Changes to a nanobody against a Fusobacterium DUF3850 protein

Target, a DUF3850 domain-containing protein from Fusobacterium: MKQVITFKSNPDYYEKEKLGLKCNTVRVFELCDDREYILRDIMSEEIKKEDVVLKIENNETGETFERMISDLTFFATNGVEIYVISWIHKDEVV

Starting nanobody, numbered sequentially along its chain: QVQLQESGGGLVQAGGSLRLSCAASGSTLAGYSMGWYRQAPGKQREFVAISRGGETDEAGSVKGRFTISRDNAKNTVYLQMNSLEPEDTAVYYCNVAYETSLYWGQGTQVTVSA

In silico complex, binder last:
């Protein structure tokens, strides 16, 4: 059973992401965001990244597509924690 | 590089209180997120509380009962646990996000008896 995390993109980024011209999203989370806790569980190997579906949503139209996570990079600097979530273009999610 | 030492766990009766401590060494962690997770037998590890950027949050299941705090001068984070219930029985882990890694302590057992 797969968990879904959704990231909203403005239309310009959404189109690049959908077309495979951009295969990542870079996020900083506010506290209480369950998506961050799921990503941390992937990093600590409590869950497998293959068990998570990445959903990208156009924040104006509501259109979406789904991808599989290929890589997750984390940078903690003083006061800021940055996640780079990368995916495989056109991968089908079952 | 970063090492975390939890303390303060133990056996307590329902309705009681415990205060967990987690001392960090190897680097100054002021400004980095520090937090607490717990794992009950047969369950996945779950979020309990986090302190980041001068802000704090606690999981909904413990909100109002547990409070995270930190003392940056001692490089230490605390979890004050009040109104403990048997469902709070778990190994409690300290966590810090530092540079490119998450660091975890060894865990401290908390057991709440009816």
């Amino acid at each position: 059973m797969k968990q879904v995390i959704t990231f909203k993109s403005n239309p310009d980024y959404y189109e690049k992401e959908k077309l495979g011209l951009k295969c990542n999203t870079v996020r900083v989370f506010e506290l209480c965001d369950d998506r961050e806790y799921i990503l941390r569980d992937i990093m600590s190997e409590e869950i497998k990244k293959e068990d998570v579906v990445l959903k990208i949503e156009n924040n104006e139209t509501g259109e979406t597509f789904e991808r599989m996570i290929s890589d997750l990079t984390f940078f903690a600097t003083n006061g800021v924690e940055i996640y780079v979530i990368s995916w495989i273009h056109k991968d089908e999610v079952v | 590089q970063v090492q975390l030492q939890e303390s303060g766990g133990g056996l307590v009766q329902a309705g009681g209180s415990l205060r967990l401590s987690c001392a960090a060494s190897g680097s100054t962690l002021a400004g980095y997120s520090m937090g607490w997770y717990r794992q009950a037998p047969g369950k996945q590890r779950e979020f309990v509380a986090i302190s980041r950027g001068g802000e704090t949050d606690e999981a909904g299941s413990v909100k109002g009962r547990f409070t995270i705090s930190r003392d940056n001068a001692k490089n230490t984070v605390y979890l004050q646990m009040n109104s403990l219930e048997p469902e709070d029985t778990a190994v409690y882990y300290c966590n810090v996000a530092y540079e490119t890694s998450l660091y975890w302590g060894q865990g401290t057992q908390v057991t709440v008896s009816a």

All structures and effects on binding described here were computed, not measured.

The first mutant carried E99G and S101T in the binder's CDR3. E99 had made a backbone-to-backbone hydrogen bond with target A76, and S101 had grazed target F74. Per the predictions, the pair appeared to boost binding, and it was kept. Both contacts persisted, so they did not explain the gain, though shedding a glutamate may have suited this acidic target.

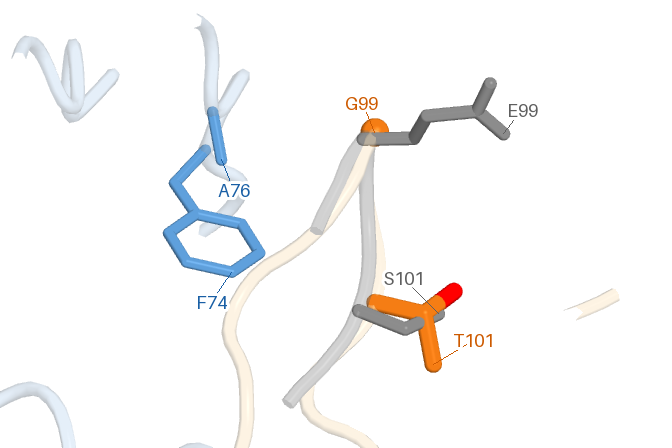
E99G and S101T near target F74 and A76, with old side chains gray, new ones orange and target residues blue. The close-ups each come from a single predicted structure, whose polar contacts are dashed; only those that persist from model to model count as bonds in the text.

Next, R52P and Y98M were applied to the best design so far, as was every later pair. R52 in CDR2 had formed salt bridges with target E36 and E81, hydrogen-bonded to the F29 backbone and lain against L31 and G79. Y98 in CDR3 had brushed target A76. In this binder, the changes sharply reduced predicted binding. No reliable complex emerged, plausibly because proline could supply neither arginine's charge nor its reach.

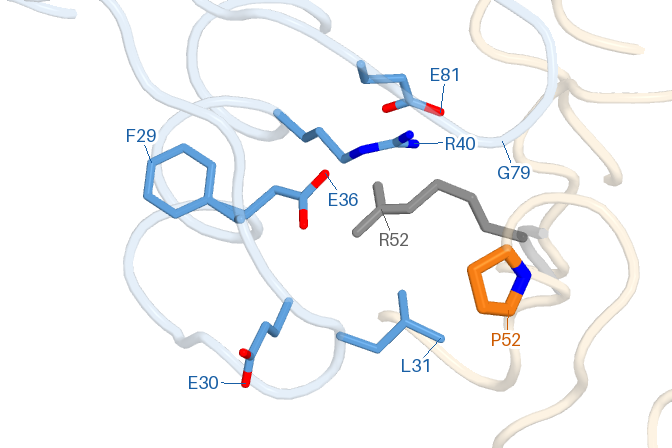
R52P laid onto the earlier design's pose, near target F29, E36 and E81.

E55K was paired with A97L. E55 in CDR2 had lightly touched target L31, while A97 in CDR3 had rested against target F74 and E81. Within the binder, these changes greatly decreased its predicted affinity for the target. K55 only skimmed target E30 and L31. L97 met target R40 and F74, and binder L102 lost target M43, suggesting that leucine crowded a tight space.

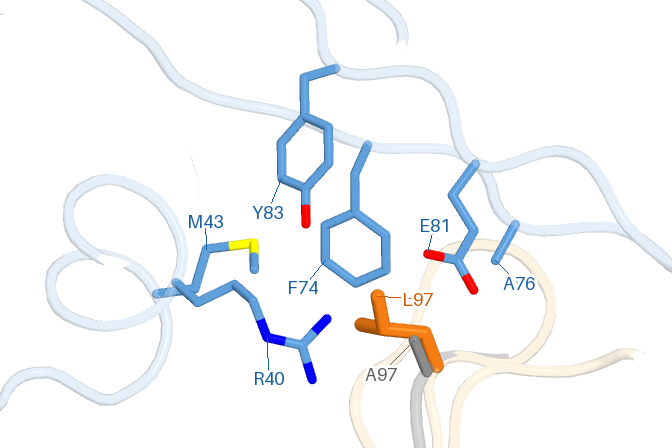
A97L among target R40, M43, F74 and E81.

R52Q and L102P replaced the salt-bridging arginine and a CDR3 leucine that had packed against target R40, M43 and F74. Per the computation, the mutant appeared to compromise binding severely. Its placement on the target was uncertain. Glutamine lacks the charge for salt bridges and proline constrains the backbone, so either could have been responsible.

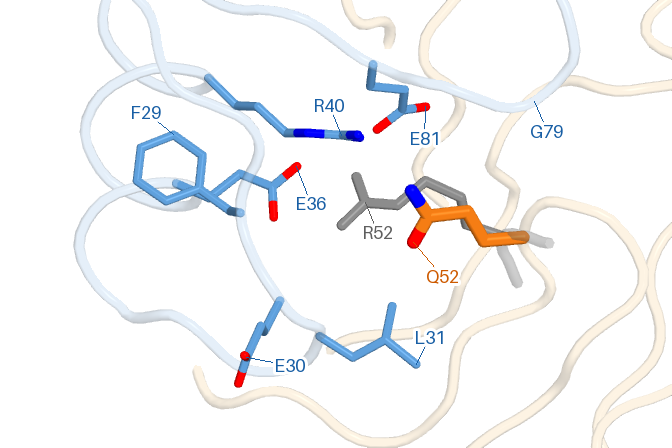
R52Q near target F29, E36 and E81.

A97N and G99R both fell in CDR3, where A97 had contacted target F74 and E81 and G99 had bonded to the A76 backbone. In this binder, the pair reduced modelled binding heavily, leaving no trustworthy pose. A polar amide may have been unwelcome against F74, or arginine may have disturbed the backbone pairing.

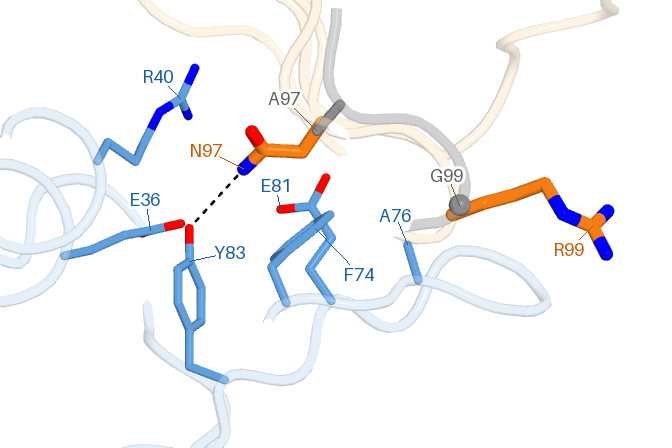
A97N and G99R near target F74, A76 and E81.

The next mutant combined T28D and T100P. T28 in CDR1 had no consistent target contact, and T100 in CDR3 had just reached target F74 and F75. Within the binder, the changes increased its expected affinity, and both were carried forward. D28 still made no lasting contact, and binder A97 lost target E81, but P100 packed against target F75. Proline may have offered a nonpolar surface while stiffening the loop, although its effect was not isolated.

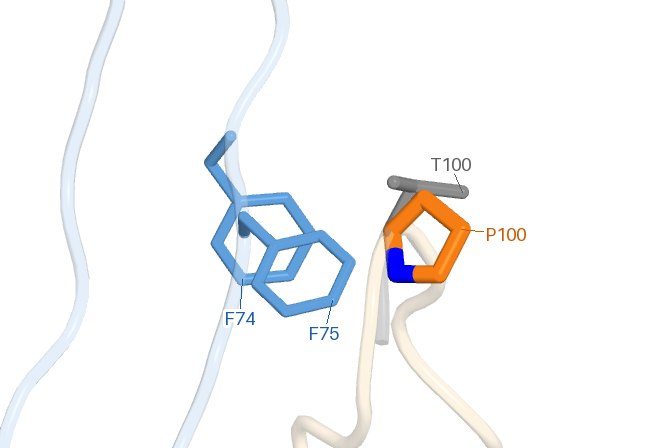
T100P beside target F74 and F75.

G31I came with L102M. G31 in CDR1 had shared a backbone hydrogen bond with target G79, and L102 had lain against target M43 and F74. Per the models, the pair appeared to weaken binding greatly. No dependable complex was found. Methionine is a mild substitute for leucine, so a branched side chain at the close backbone contact seemed the likelier cause.

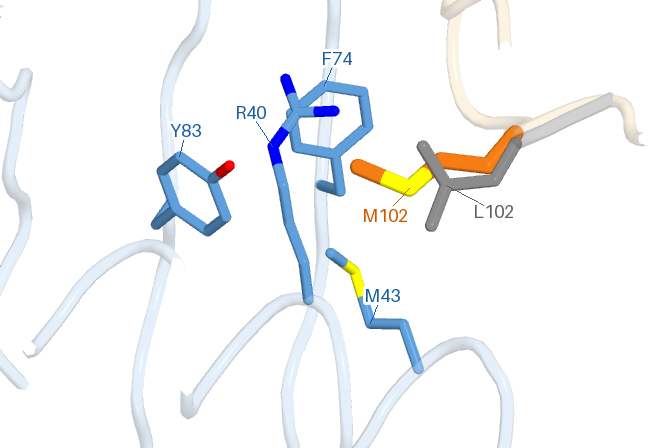
L102M near target R40, M43 and F74.

G31K altered the same glycine, alongside N95R in CDR3, where asparagine had hydrogen-bonded to target R40. In this binder, the changes cut predicted binding steeply. The pose was unresolved. Lysine may have obstructed the approach to target G79, and the new arginine could have been repelled by R40.

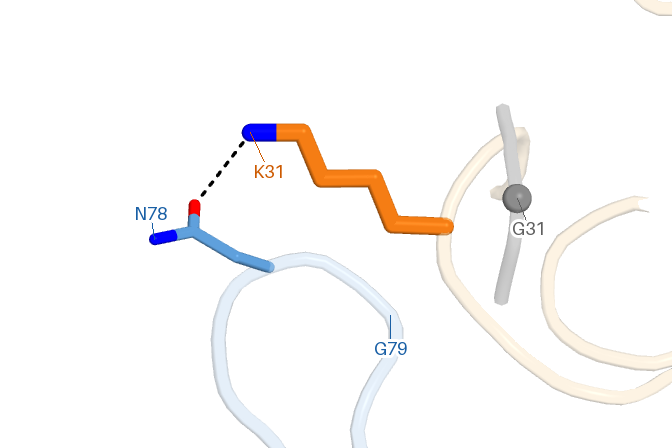
G31K near target N78 and G79.

S33Y and P100W were tried together. S33 in CDR1 had hydrogen-bonded to target R40 and E81, and P100 had sat against target F75. Within the binder, the pair greatly lowered its computed affinity. Y33 lay against R40 and E81 without those bonds, and W100 touched F74 and F75. Binder Q44 and R45 lost hydrogen bonds to target E46, as did binder D57 to target Y37, suggesting that the added bulk had shifted the nanobody.

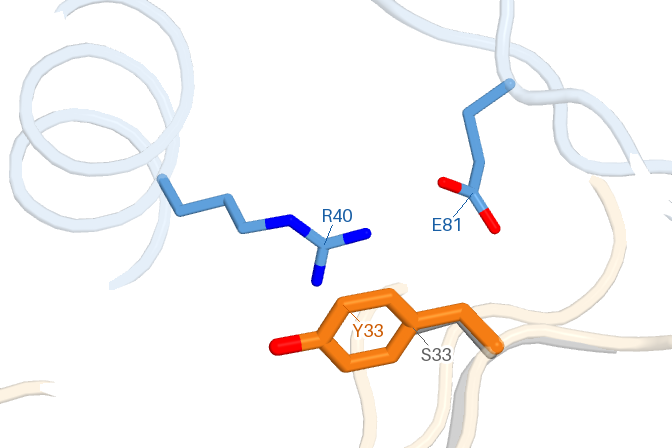
S33Y beside target R40 and E81.

Y32W was combined with L102D. Y32 in CDR1 had covered target A76, T77 and N78, and L102 had contacted target M43 and F74. Per the predictions, the mutant appeared to compromise binding badly. It had no credible pose. Aspartate would have put a charge on a hydrophobic patch, and tryptophan may have been too large for the tyrosine's site.

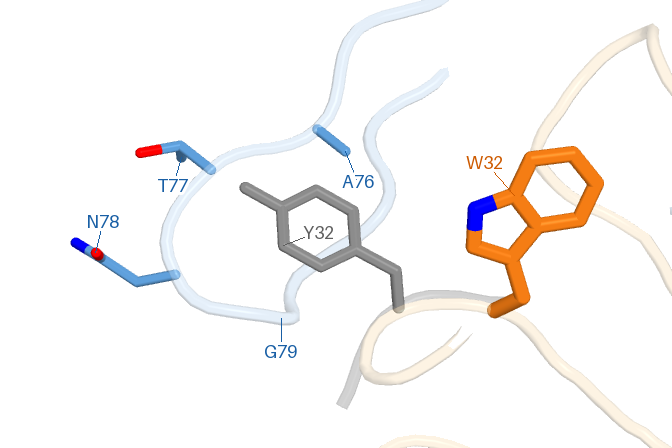
Y32W near target A76, T77 and N78.

A30S and S33L both lay in CDR1, where A30 had grazed target N78 and S33 had bonded to target R40 and E81. In this binder, they strongly reduced expected binding. S30 made a backbone hydrogen bond to N78, and binder Y37 gained a bond to R40, but L33 merely leaned on E81. As with tyrosine, losing a small polar partner for these charged residues probably mattered.

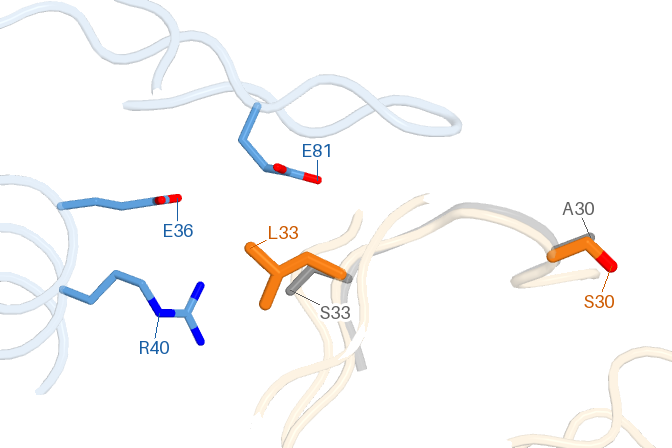
S33L and A30S, with target E36, R40 and E81.

In CDR2, I50W replaced an isoleucine that had touched target L31, and R52N replaced the arginine paired with target E36 and E81. Within the binder, the changes markedly decreased its predicted affinity. The models gave no convincing arrangement. Asparagine was probably too short and, being neutral, could not form salt bridges, while tryptophan may have added crowding.

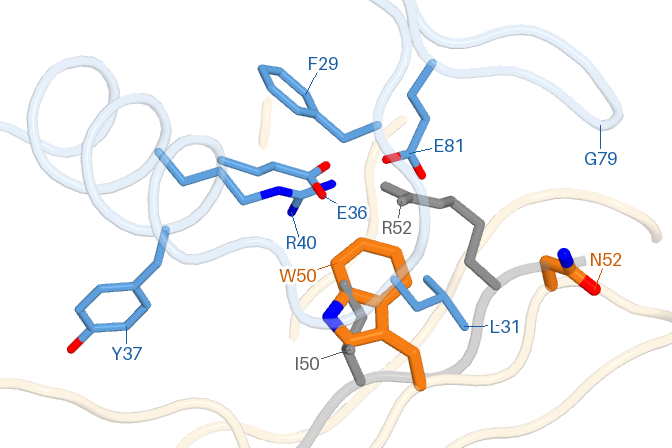
R52N and I50W near target L31, E36, Y37 and E81.

G31K returned with R52F, altering two binder residues that had both contacted target G79. Per the computation, the pair appeared to impair binding severely. No reliable pose remained. Phenylalanine could not have complemented the target's glutamates, but the lysine made the blame impossible to assign.

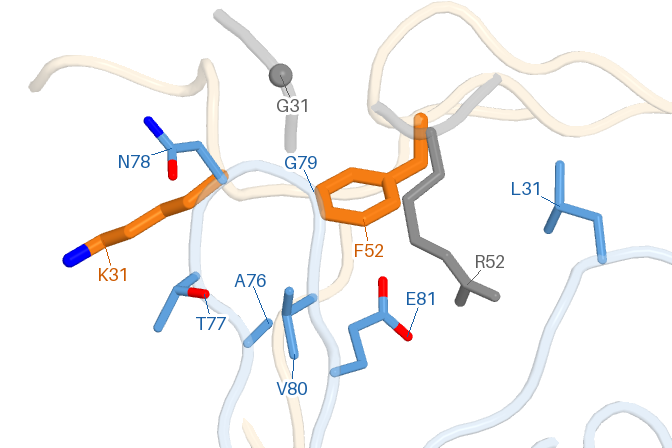
R52F and G31K laid onto the earlier design's pose, near target L31, G79 and E81.

R52K and E55D preserved the charges of the salt-bridging arginine and of the glutamate at the edge of target L31. In this binder, the pair reduced modelled binding by a wide margin. D55 still grazed L31, and K52 kept its contacts with target F29 and L31, but the salt bridges to E36 and E81 disappeared. Positive charge alone seemed insufficient, perhaps because only arginine's broad guanidinium group could span both glutamates.

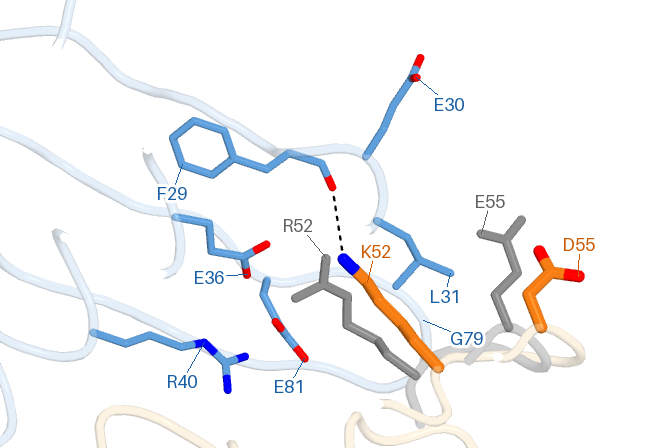
R52K and E55D near target F29, L31, E36 and E81.

I50L and D57N also sat in CDR2. I50 had touched target L31, while D57 had packed against target L31 and C32 and hydrogen-bonded to Y37. Within the binder, the changes increased its predicted affinity, and both were retained. L50 reached target Y37 and R40 as well as L31. N57 lost C32 but kept the Y37 bond and added one to the L31 backbone. Leucine's shape and asparagine's ability to donate a hydrogen bond may each have helped.

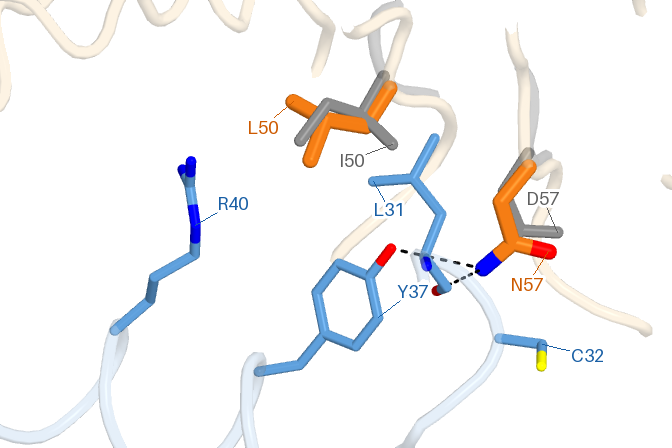
D57N and I50L near target L31, C32, Y37 and R40.

A30S and E55K were then paired. Binder A30 by now made a backbone hydrogen bond to target N78, and E55 still brushed target L31. Per the models, the pair appeared neutral for binding, and it was not adopted. S30 kept the bond, and K55 formed a salt bridge with target E30, perhaps too exposed to help. This tolerance pointed to A97L and S33L as the likelier causes of the earlier losses, although the background had since changed.

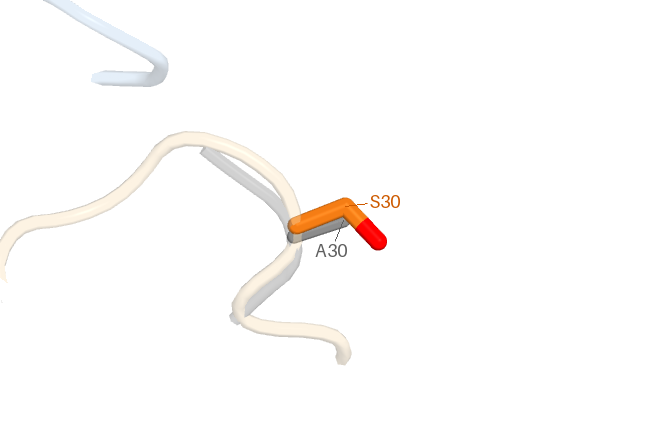
A30S, with no target residue close enough to be drawn.

G31A and G99P replaced the binder glycines bonded to the backbones of target G79 and A76. In this binder, they drastically reduced predicted binding. The complex could not be placed with confidence. Proline lacks a backbone NH and restricts the chain, and even a methyl group may have been too much at position 31.

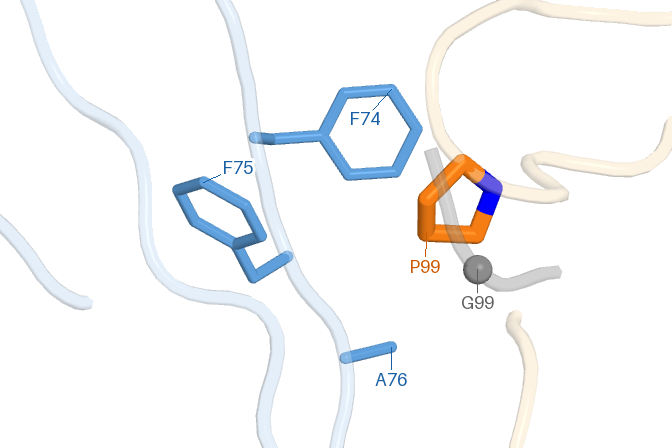
G99P near target F74, F75 and A76.

G99Y and L102W changed the CDR3 residues that had met target A76 and the M43 and F74 patch, respectively. Within the binder, the pair greatly decreased its expected affinity. No well-defined pose resulted, possibly because the large rings kept the loop from lying along the target's strand.

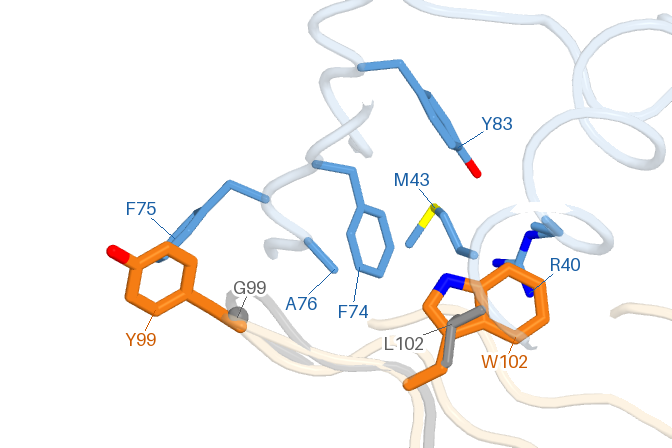
L102W and G99Y laid onto the earlier design's pose, near target M43, F74 and A76.

The best design overall carried T28D, I50L, D57N, E99G, T100P and S101T. It was predicted to bind far better than the starting nanobody, with a confidently modelled interface.

Its sequence: QVQLQESGGGLVQAGGSLRLSCAASGSDLAGYSMGWYRQAPGKQREFVALSRGGETNEAGSVKGRFTISRDNAKNTVYLQMNSLEPEDTAVYYCNVAYGPTLYWGQGTQVTVSA

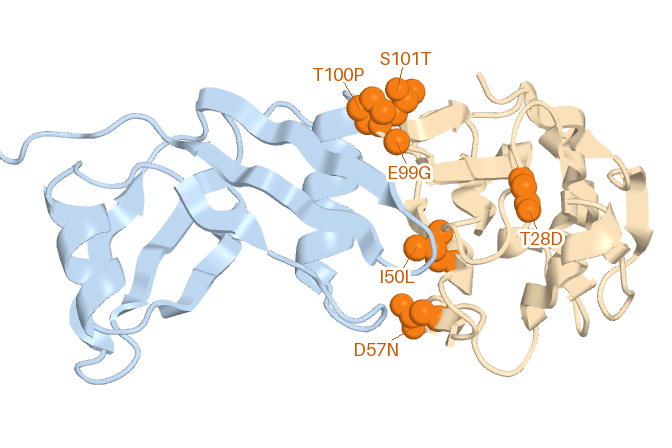
The whole final complex, with the target pale blue, the binder pale orange and side chains that differ from the start as orange spheres.

Taken together, and allowing that changes always came in pairs, the predictions favored arginine at binder position 52 for target E36 and E81, a small polar S33 for E81, and a neutral N95 for R40. They favored leucine at 50 and asparagine at 57 against target L31 and Y37. Along target F74 to G79, they favored glycines at 31 and 99 for backbone pairing, tyrosine at 32, a small A97, proline at 100 and leucine at 102. Binder framework residues Q44, R45, F47 and W104 completed the interface at target E46, Y37 and S44, while positions 30 and 55 seemed tolerant. The predictions argued against replacing R52, even with lysine, adding bulk at 31, 33 or 97, putting proline or a ring at 99, and placing charge against the target's M43 and F74 patch.